# Mutations in a nanobody modelled against YceD

A protein surface that mixes acidic side chains with exposed hydrophobic ones sets a binder two tasks: it must cover the nonpolar groups without stripping water from charges that it cannot pair. The site considered here, on the large ribosomal RNA subunit accumulation protein YceD from *Thioalkalivibrio*, is such a surface, built from helices and loops. The binder is a 115-residue nanobody. Every structure and outcome described here is a computational prediction, not a measurement.

Target sequence: MSRIPVSLDPWQPRARHLEFEGDLRAEELPRLRADALPGHPLRVHAQFQLERGALDEIRLSGTITGELWQTCQRCLQPMAWEFRLEPDAVLLPPEGTPAGMSEGDDFVALEADGLLRPAAWVEEEILLAWPLVPRHADCEPAAGAEFEEGEGAENPFAVLEQLKKGGPDRGGS

Starting nanobody: QVQLVESGGALVQPGGSLRLSCAASGFTVKDKIVRWYRQAPGKEREWVAGMSSSGTRTSYEDSVKGRFTISRDDARNTVYLQMNSLKPEDTAVYYCNVVGYGNYWGQGTQVTVSS

This is the structural model for those sequences.
């Protein structure tokens, strides 16, 4: 199993199966670094393989794991997002229709030079899975925080919660 | 000056179709991830669809697969959601989101599916 290259030509005729594994540094993941909460870990580990099929198609699959931090939208404190993604897609050559394509396959586009850039691909997969409204499963709303309550906007228990401890129950936006 | 503005929400009958648009200004959608979310009354905002920066990786929430299609037109700086075979459960405010070198949200457009 080889370390993750900066770029590779997936159509090289020497191998039917290529495997790569390693950690990706934040400098290789500029969009994630820009969007993650600064001052906290940004860790990404990727394992992936390229499999050449009988119709000369290349299938890219693997496991992407890691951690990045975001601000909880309910309590406004930092929270970790630990992720495990298992992408599985067919490489789309720059000038062709992928051979062996089946209905429902996902695709990964190569750059115009025909090269795969693994760090960019990994970053795309993480961004695609990025949570909409990060929040802890169990936390108290902060004053001024925007959050959703279920059907409890007119819930009598919301009034009782306001009476405990003296803090505001909900911040407006 | 940075904006995402959704449009195209309307009242439609079950089985109908709508196309939502999301126009960006003050930044470009090119090379960024685009996503659609929706929020039904009394529910949390939920993910509906996402598309990679190249447009070749798309994914959908199970209840909309085969009915909704996300797309983008980078030259017009616009994201779309084509919604077919609409059901009453699709009633929600729909939001577009663009992420990567920033995280941008629109204000939403109302879709109502009712007879």
């Amino acid at each position: 199993m080889s370390r993750i290259p900066v770029s590779l030509d997936p159509w090289q005729p020497r191998a039917r199966h290529l495997e790569f594994e390693g950690d990706l540094r934040a400098e290789e993941l500029p969009r994630l670094r820009a969007d993650a909460l600064p001052g906290h870990p940004l860790r990404v580990h990727a394992q992936f393989q390229l499999e050449r099929g009988a119709l000369d198609e290349i299938r890219l699959s693997g496991t992407i794991t890691g951690e990045l931090w975001q601000t909880c939208q309910r309590c406004l404190q930092p929270m970790a997002w630990e992720f495990r993604l298992e992408p599985d897609a067919v490489l789309l050559p720059p000038e062709g229709t992928p051979a062996g394509m089946s209905e429902g396959d996902d695709f990964v586009a190569l750059e115009a030079d025909g090269l795969l850039r693994p760090a960019a691909w990994v970053e795309e997969e993480i961004l695609l899975a990025w949570p909409l409204v990060p929040r802890h499963a169990d936390c108290e709303p902060a004053a001024g925080a925007e959050f959703e309550e279920g059907e409890g906007a007119e819930n009598p228990f919301a009034v009782l919660e306001q009476l405990k401890k003296g803090g505001p129950d909900r911040g407006g936006s | 000056q940075v904006q995402l503005v959704e449009s195209g929400g309307a009242l439609v009958q079950p089985g109908g179709s709508l196309r939502l648009s999301c126009a960006a200004s003050g930044f470009t959608v090119k090379d960024k991830i685009v996503r659609w979310y929706r929020q039904a009354p009394g529910k949390e905002r939920e993910w509906v669809a996402g598309m990679s920066s190249s447009g070749t990786r798309t994914s959908y929430e199970d209840s909309v697969k085969g009915r909704f299609t996300i797309s983008r037109d980078d030259a017009r700086n616009t994201v779309y959601l084509q919604m077919n075979s609409l059901k009453p459960e699709d009633t929600a405010v729909y939001y577009c989101n663009v992420v990567g070198y920033g995280n941008y949200w629109g204000q939403g457009t109302q879709v109502t599916v009712s007879s």

Residues are numbered sequentially along each chain, without an antibody numbering scheme. Mutations are always in the binder, and each variant is made from and compared with the template, the best design up to that point.

In the starting model, the binder's CDR1 and CDR2 meet the target helix bearing Glu124, Glu125, Leu127 and Leu128, while CDR3 lies against target Arg31, Ala34 and Asp35. Framework residues Tyr37, Arg45 and Trp105 surround target Leu132.

## 1. D31G+G100P

D31G+G100P is predicted to impair binding. In the template, the backbone of binder Asp31 (CDR1) hydrogen-bonds to target Arg31, and that of Gly100 (CDR3) to target Asp35. The variant has no reliable pose. Proline lacks an amide hydrogen and restricts the backbone, while glycine loosens it, so either mutation could disturb these bonds.

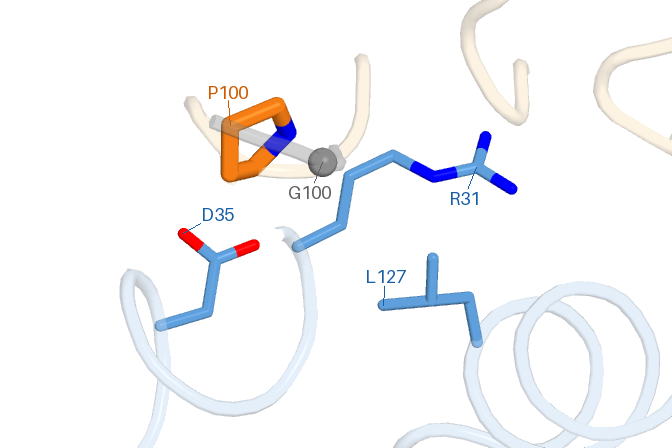
G100P near target Arg31, Asp35 and Leu127, with the variant laid onto the template's pose; in the close-ups, old side chains are gray, new ones orange and target residues blue. Here and below, any dashes link polar atoms that lie close in one sampled model; only those that persist from model to model count as bonds in the text.

## 2. Y101R

With Y101R, predicted affinity falls. Binder Tyr101, in CDR3, rests against target Arg31 and Ala34, whereas the arginine variant cannot be placed with confidence. A positive charge brought close to target Arg31 is a plausible cause.

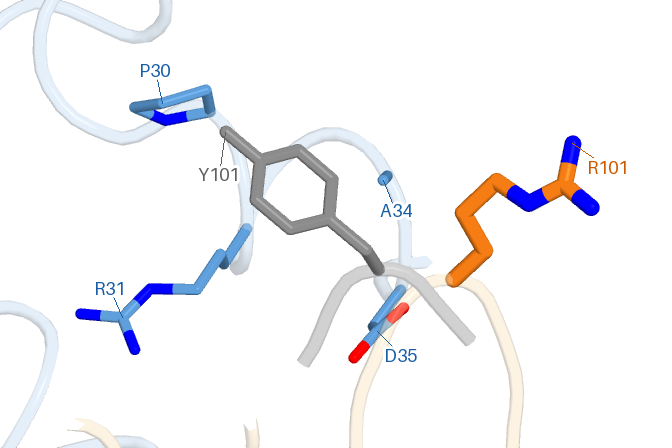
Y101R, laid onto the template's pose, with target Pro30, Arg31, Ala34 and Asp35.

## 3. R57F

R57F is predicted to weaken binding. Binder Arg57, in CDR2, forms salt bridges with target Asp106 and Glu125 and lies against Leu128. With phenylalanine, no dependable pose emerges. The ring probably suits this acidic spot poorly, since it removes the charge and offers no hydrogen bond in exchange.

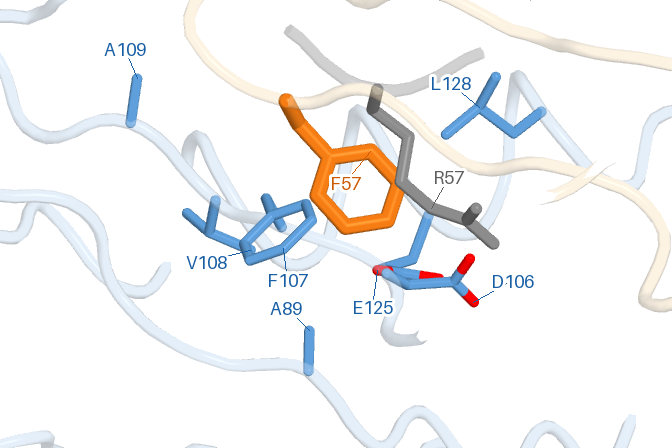
R57F among target residues including Asp106, Phe107, Glu125 and Leu128.

## 4. T56Y+Y101D

For T56Y+Y101D, the predicted effect is negative. Binder Thr56 (CDR2) contacts target Ala109, and Tyr101 covers target Arg31 and Ala34; the variant's placement is uncertain. Aspartate might be repelled by target Asp35, or the new tyrosine might crowd the loop around target Ala109, but the two effects cannot be separated.

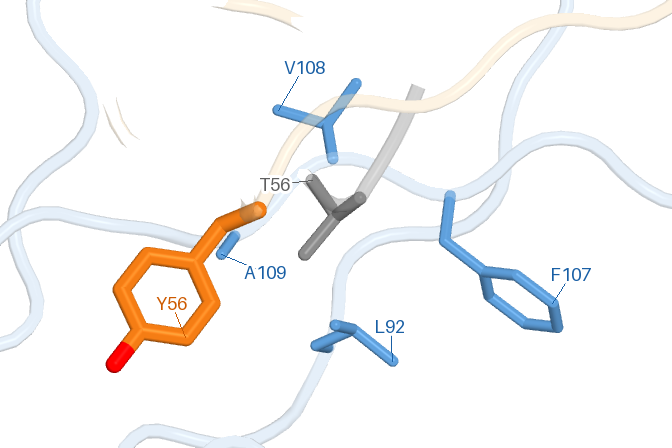
T56Y beside target Leu92, Phe107, Val108 and Ala109.

## 5. S53K+Y101F

S53K+Y101F is predicted to impair binding. Binder Ser53, in CDR2, hydrogen-bonds to target Glu124 through both backbone and side chain. Lysine complements that charge in principle, but may be too long to reproduce the serine's geometry. Phenylalanine keeps the ring of Tyr101 and drops its hydroxyl. No convincing pose is obtained, and either mutation may be responsible.

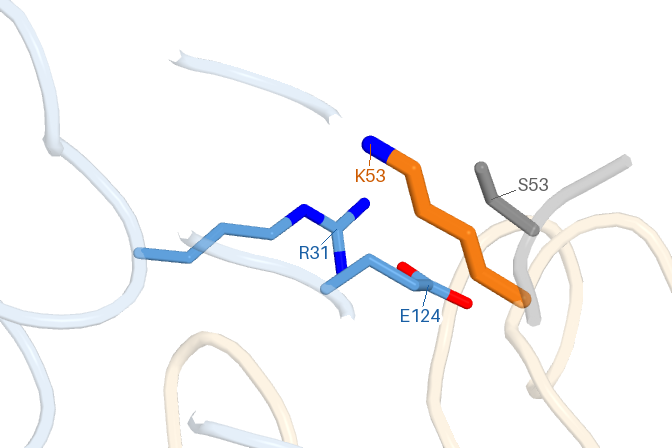
S53K with target Arg31 and Glu124.

## 6. N103L

N103L is predicted to improve binding. Neither asparagine nor leucine at this CDR3 position touches the target consistently, so direct contacts do not explain the gain. Leucine may influence the loop's conformation or better suit the hydrophobic surroundings. The variant becomes the template.

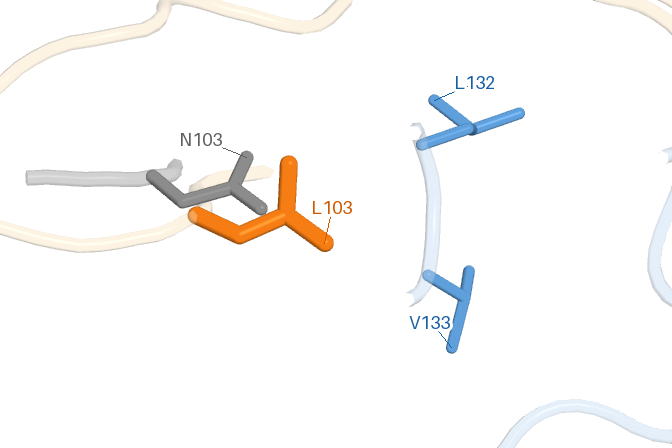
N103L near target Leu132 and Val133, with the previous binder laid onto the new pose.

## 7. S52H+R57T

Predicted affinity falls with S52H+R57T. In CDR2, Ser52 contacts target Glu124 and Leu128, whereas histidine lies against Glu124 and Glu125 and hydrogen-bonds to the latter. Thr57 gives up the arginine's salt bridges to target Asp106 and Glu125, instead contacting Phe107 and Val108 and bonding to the backbone of Ala109.

The pose shifts: binder Thr58 and Tyr60 gain hydrogen bonds to the same target loop, while Thr56 leaves target Ala109. The new contacts apparently do not repay the losses in this setting, and the template is retained.

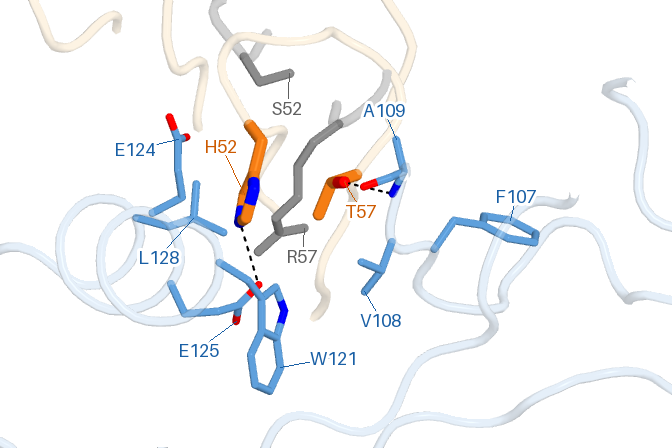
S52H+R57T with target residues including Phe107, Val108, Ala109, Glu124 and Glu125.

## 8. I33V+G100D

I33V+G100D is predicted to weaken binding, and the variant has no well-defined pose. Binder Ile33, in CDR1, sits against target Glu124, Leu127 and Leu128, while Gly100 only grazes target Asp35. Valine is a conservative replacement, whereas aspartate puts a negative charge near another. G100D is thus the likelier cause, although it is not tested alone.

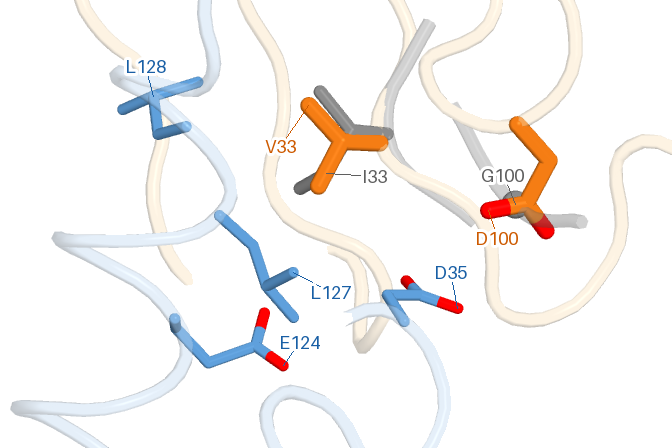
I33V+G100D with target Asp35, Glu124, Leu127 and Leu128.

## 9. I33V+S52H

The predicted effect of I33V+S52H is positive. Val33 keeps the isoleucine's contacts with target Glu124, Leu127 and Leu128, and His52 again supplies a hydrogen bond to target Glu125 that serine does not make. As the pose shifts, binder Arg35 reaches target Leu128 and binder Val99 reaches target Leu127.

The smaller valine may let the binder settle against the helix while histidine engages its acidic face. Each mutation has also appeared in an unfavorable pair, so the credit belongs to the combination, which is carried forward.

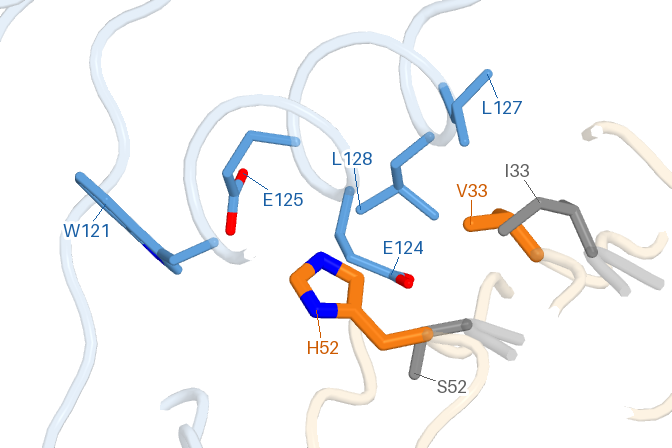
I33V+S52H against target Trp121, Glu124, Glu125, Leu127 and Leu128.

## 10. G102P

G102P is predicted to impair binding severely. The backbone of binder Gly102, in CDR3, hydrogen-bonds to target Asp35, but proline makes no lasting contact. The binder moves, Tyr101 loses target Pro30 and Arg31, and Val33 loses target Glu124. Proline cannot donate a backbone hydrogen bond, and its rigid ring probably reshapes the loop as well, which would explain why the losses spread.

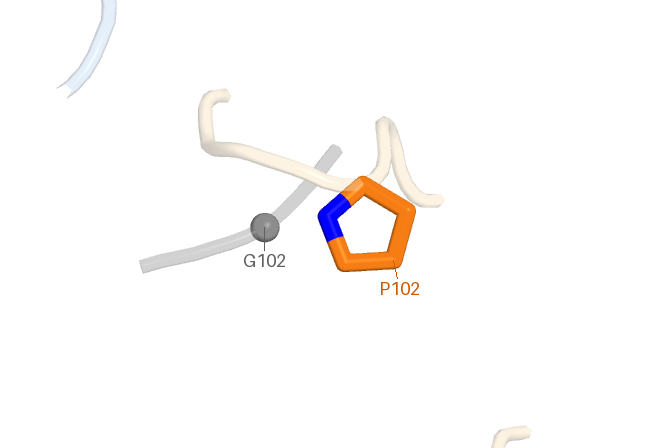
G102P, with the previous binder laid onto the new pose and no target residue near enough to be drawn.

## 11. K32Y+T56R

K32Y+T56R lowers predicted affinity. CDR1 position 32 has no stable contact as either lysine or tyrosine. Where Thr56 touches only target Ala109, Arg56 extends along Ala109, Leu110 and Glu111, with hydrogen bonds to the target backbone and a salt bridge to Glu111. Meanwhile, binder Tyr101 loses its backbone hydrogen bond to target Asp35. Added contacts at CDR2 may therefore come at the expense of CDR3.

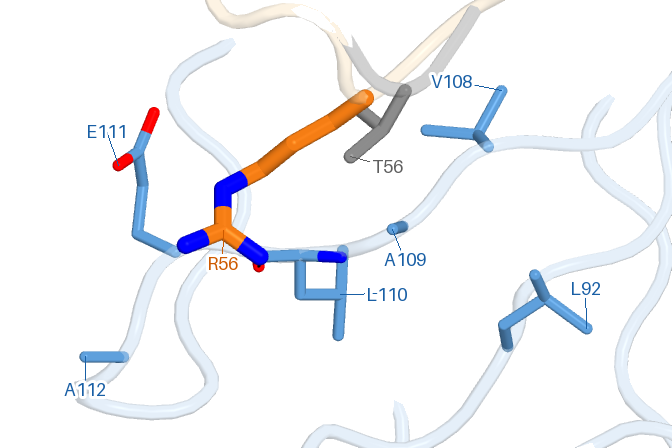
T56R beside target residues including Leu92, Ala109, Leu110 and Glu111.

## 12. T56R+Y101G

With T56R+Y101G, predicted affinity falls sharply. Arg56 adds target Leu92 to the existing contact with Ala109. Tyr101 covers target Pro30, Arg31 and Ala34 and bonds to Asp35, but glycine only brushes that helix. In the shifted pose, binder Trp105 gains target Phe157, while Val33, Arg35 and His52 lose interactions with target Glu124, Leu128 and Glu125, respectively. The grip on both helices seems to loosen, though neither mutation can be singled out.

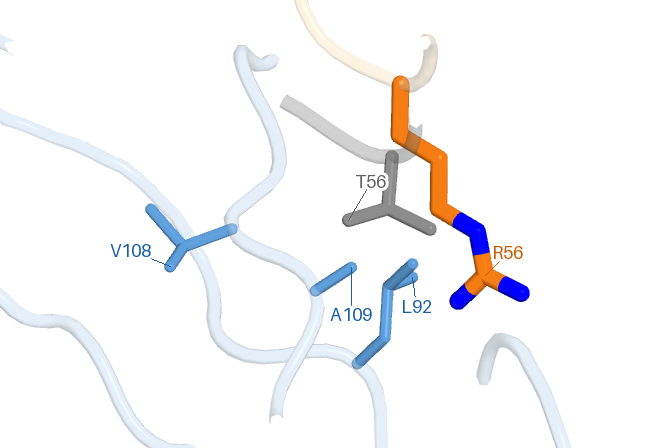
T56R with target Leu92, Val108 and Ala109.

## 13. T56R+R57T

T56R+R57T is predicted to strengthen binding. Arg56 contacts target Leu92 as well as Ala109. Thr57 exchanges the salt bridges to target Asp106 and Glu125 for contact with Val108 and a hydrogen bond to the backbone of Ala109. Binder Thr58 now bonds to the backbone of target Asp105, Tyr60 meets target Gly104, and His52 meets target Trp121. Binder Asp31 loses its bond to target Arg31, and Tyr101 loses target Pro30.

A short polar residue at 57 appears to let CDR2 lie along the target loop. Unlike in variant 7, position 56 stays in contact, and Val33 is also present. Both mutations enter the template, with neither shown to help alone.

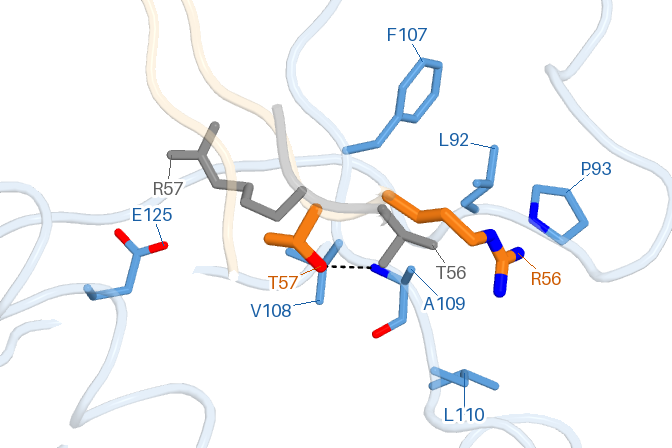
T56R+R57T with target residues including Leu92, Phe107, Val108, Ala109 and Glu125.

## 14. Y101G

Y101G leaves predicted affinity essentially unchanged. Glycine gives up the ring's contacts with target Arg31 and Ala34 but keeps the backbone hydrogen bond to Asp35. The pose shifts, binder Gly102 loses its own bond to target Asp35, and Ser53 gains one to target Arg31. The ring thus appears dispensable here, in contrast to what variant 12 might suggest, perhaps because CDR2 now provides more support. The template keeps Tyr101.

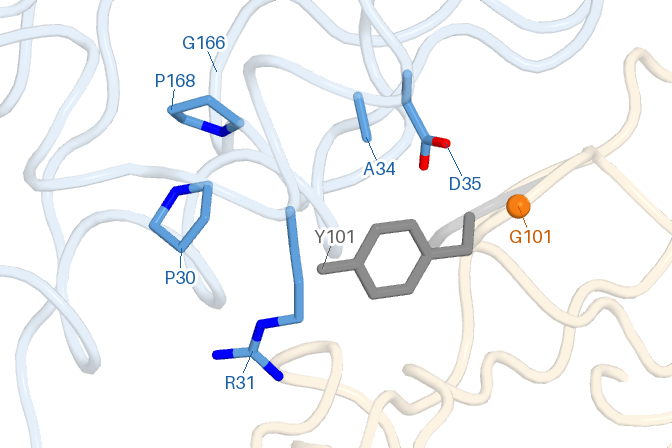
Y101G with target residues including Pro30, Arg31, Ala34 and Asp35.

## 15. S59P+L103A

The predicted effect of S59P+L103A is strongly negative. Ser59, in CDR2, lightly touches target Asp106 and Leu128, while proline rests on Asp106. In this template Leu103 lies against target Trp130 and Val159, whereas alanine only skims Trp130 and Asp35.

The binder shifts and makes new contacts through Arg45, Thr58 and Gly100, but His52 loses target Trp121 and Glu124, and Arg35 loses its packing against target Leu128. A benefit from leucine's nonpolar bulk would agree with variant 6, although proline could equally distort the strand beside the target loop.

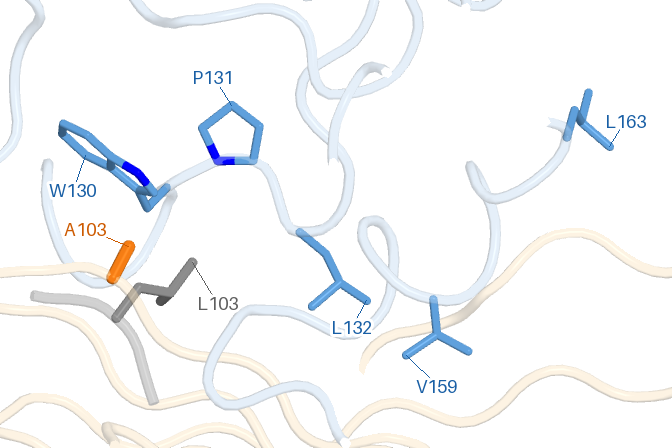
L103A with target Trp130, Pro131, Leu132, Val159 and Leu163.

## 16. K32Y

K32Y has no appreciable predicted effect on binding. Neither side chain engages the target persistently, and the template keeps lysine. This points to T56R as the burden in variant 11, where Arg57 is still present, though the templates differ.

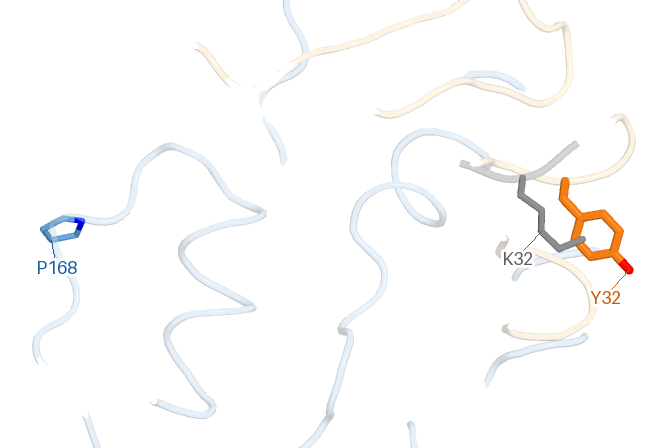
K32Y with target Pro168.

## The best design and what the site favors

The best design is variant 13, which carries I33V+S52H+T56R+R57T+N103L. Its interface is modelled with confidence, and it is predicted to bind far better than the starting nanobody.

Final sequence: QVQLVESGGALVQPGGSLRLSCAASGFTVKDKVVRWYRQAPGKEREWVAGMHSSGRTTSYEDSVKGRFTISRDDARNTVYLQMNSLKPEDTAVYYCNVVGYGLYWGQGTQVTVSS

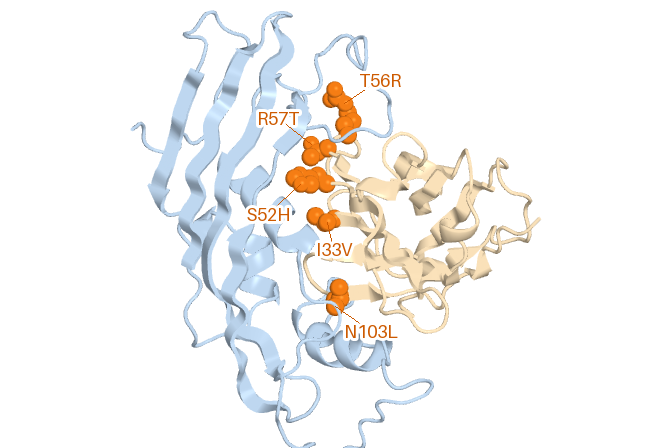
The final complex, with the target pale blue, the binder pale orange and side chains that differ from the start shown as orange spheres.

Along the target helix from Trp121 to Leu128, the predictions favor compact hydrophobic residues over the leucines (binder Val33 and Val99) and hydrogen-bonding side chains at the glutamates (binder His52 and Ser53). Binder Arg35 bonds to the backbone of target Leu128 and Trp130. Beside it, a sizeable nonpolar residue, binder Leu103, suits target Trp130 and Val159.

At the target loop from Gly104 to Ala109, the models favor a long Arg56 paired with a short polar Thr57, with Thr58 and Tyr60 extending the hydrogen bonding. The framework also contributes, although it is not varied: Tyr37, Arg45 and Trp105 enclose target Leu132, and Lys65 pairs with target Asp106. In CDR3, the backbone of Tyr101 and Gly102 engages target Asp35, while the tyrosine ring matters little in the final context.

The predictions argue against proline at binder position 102, arginine at 101 and phenylalanine at 57, and, less directly, against proline at 100 or acidic residues near target Asp35. They also favor judging mutations in combination, because a side chain that adds local contacts can accompany losses elsewhere in the interface.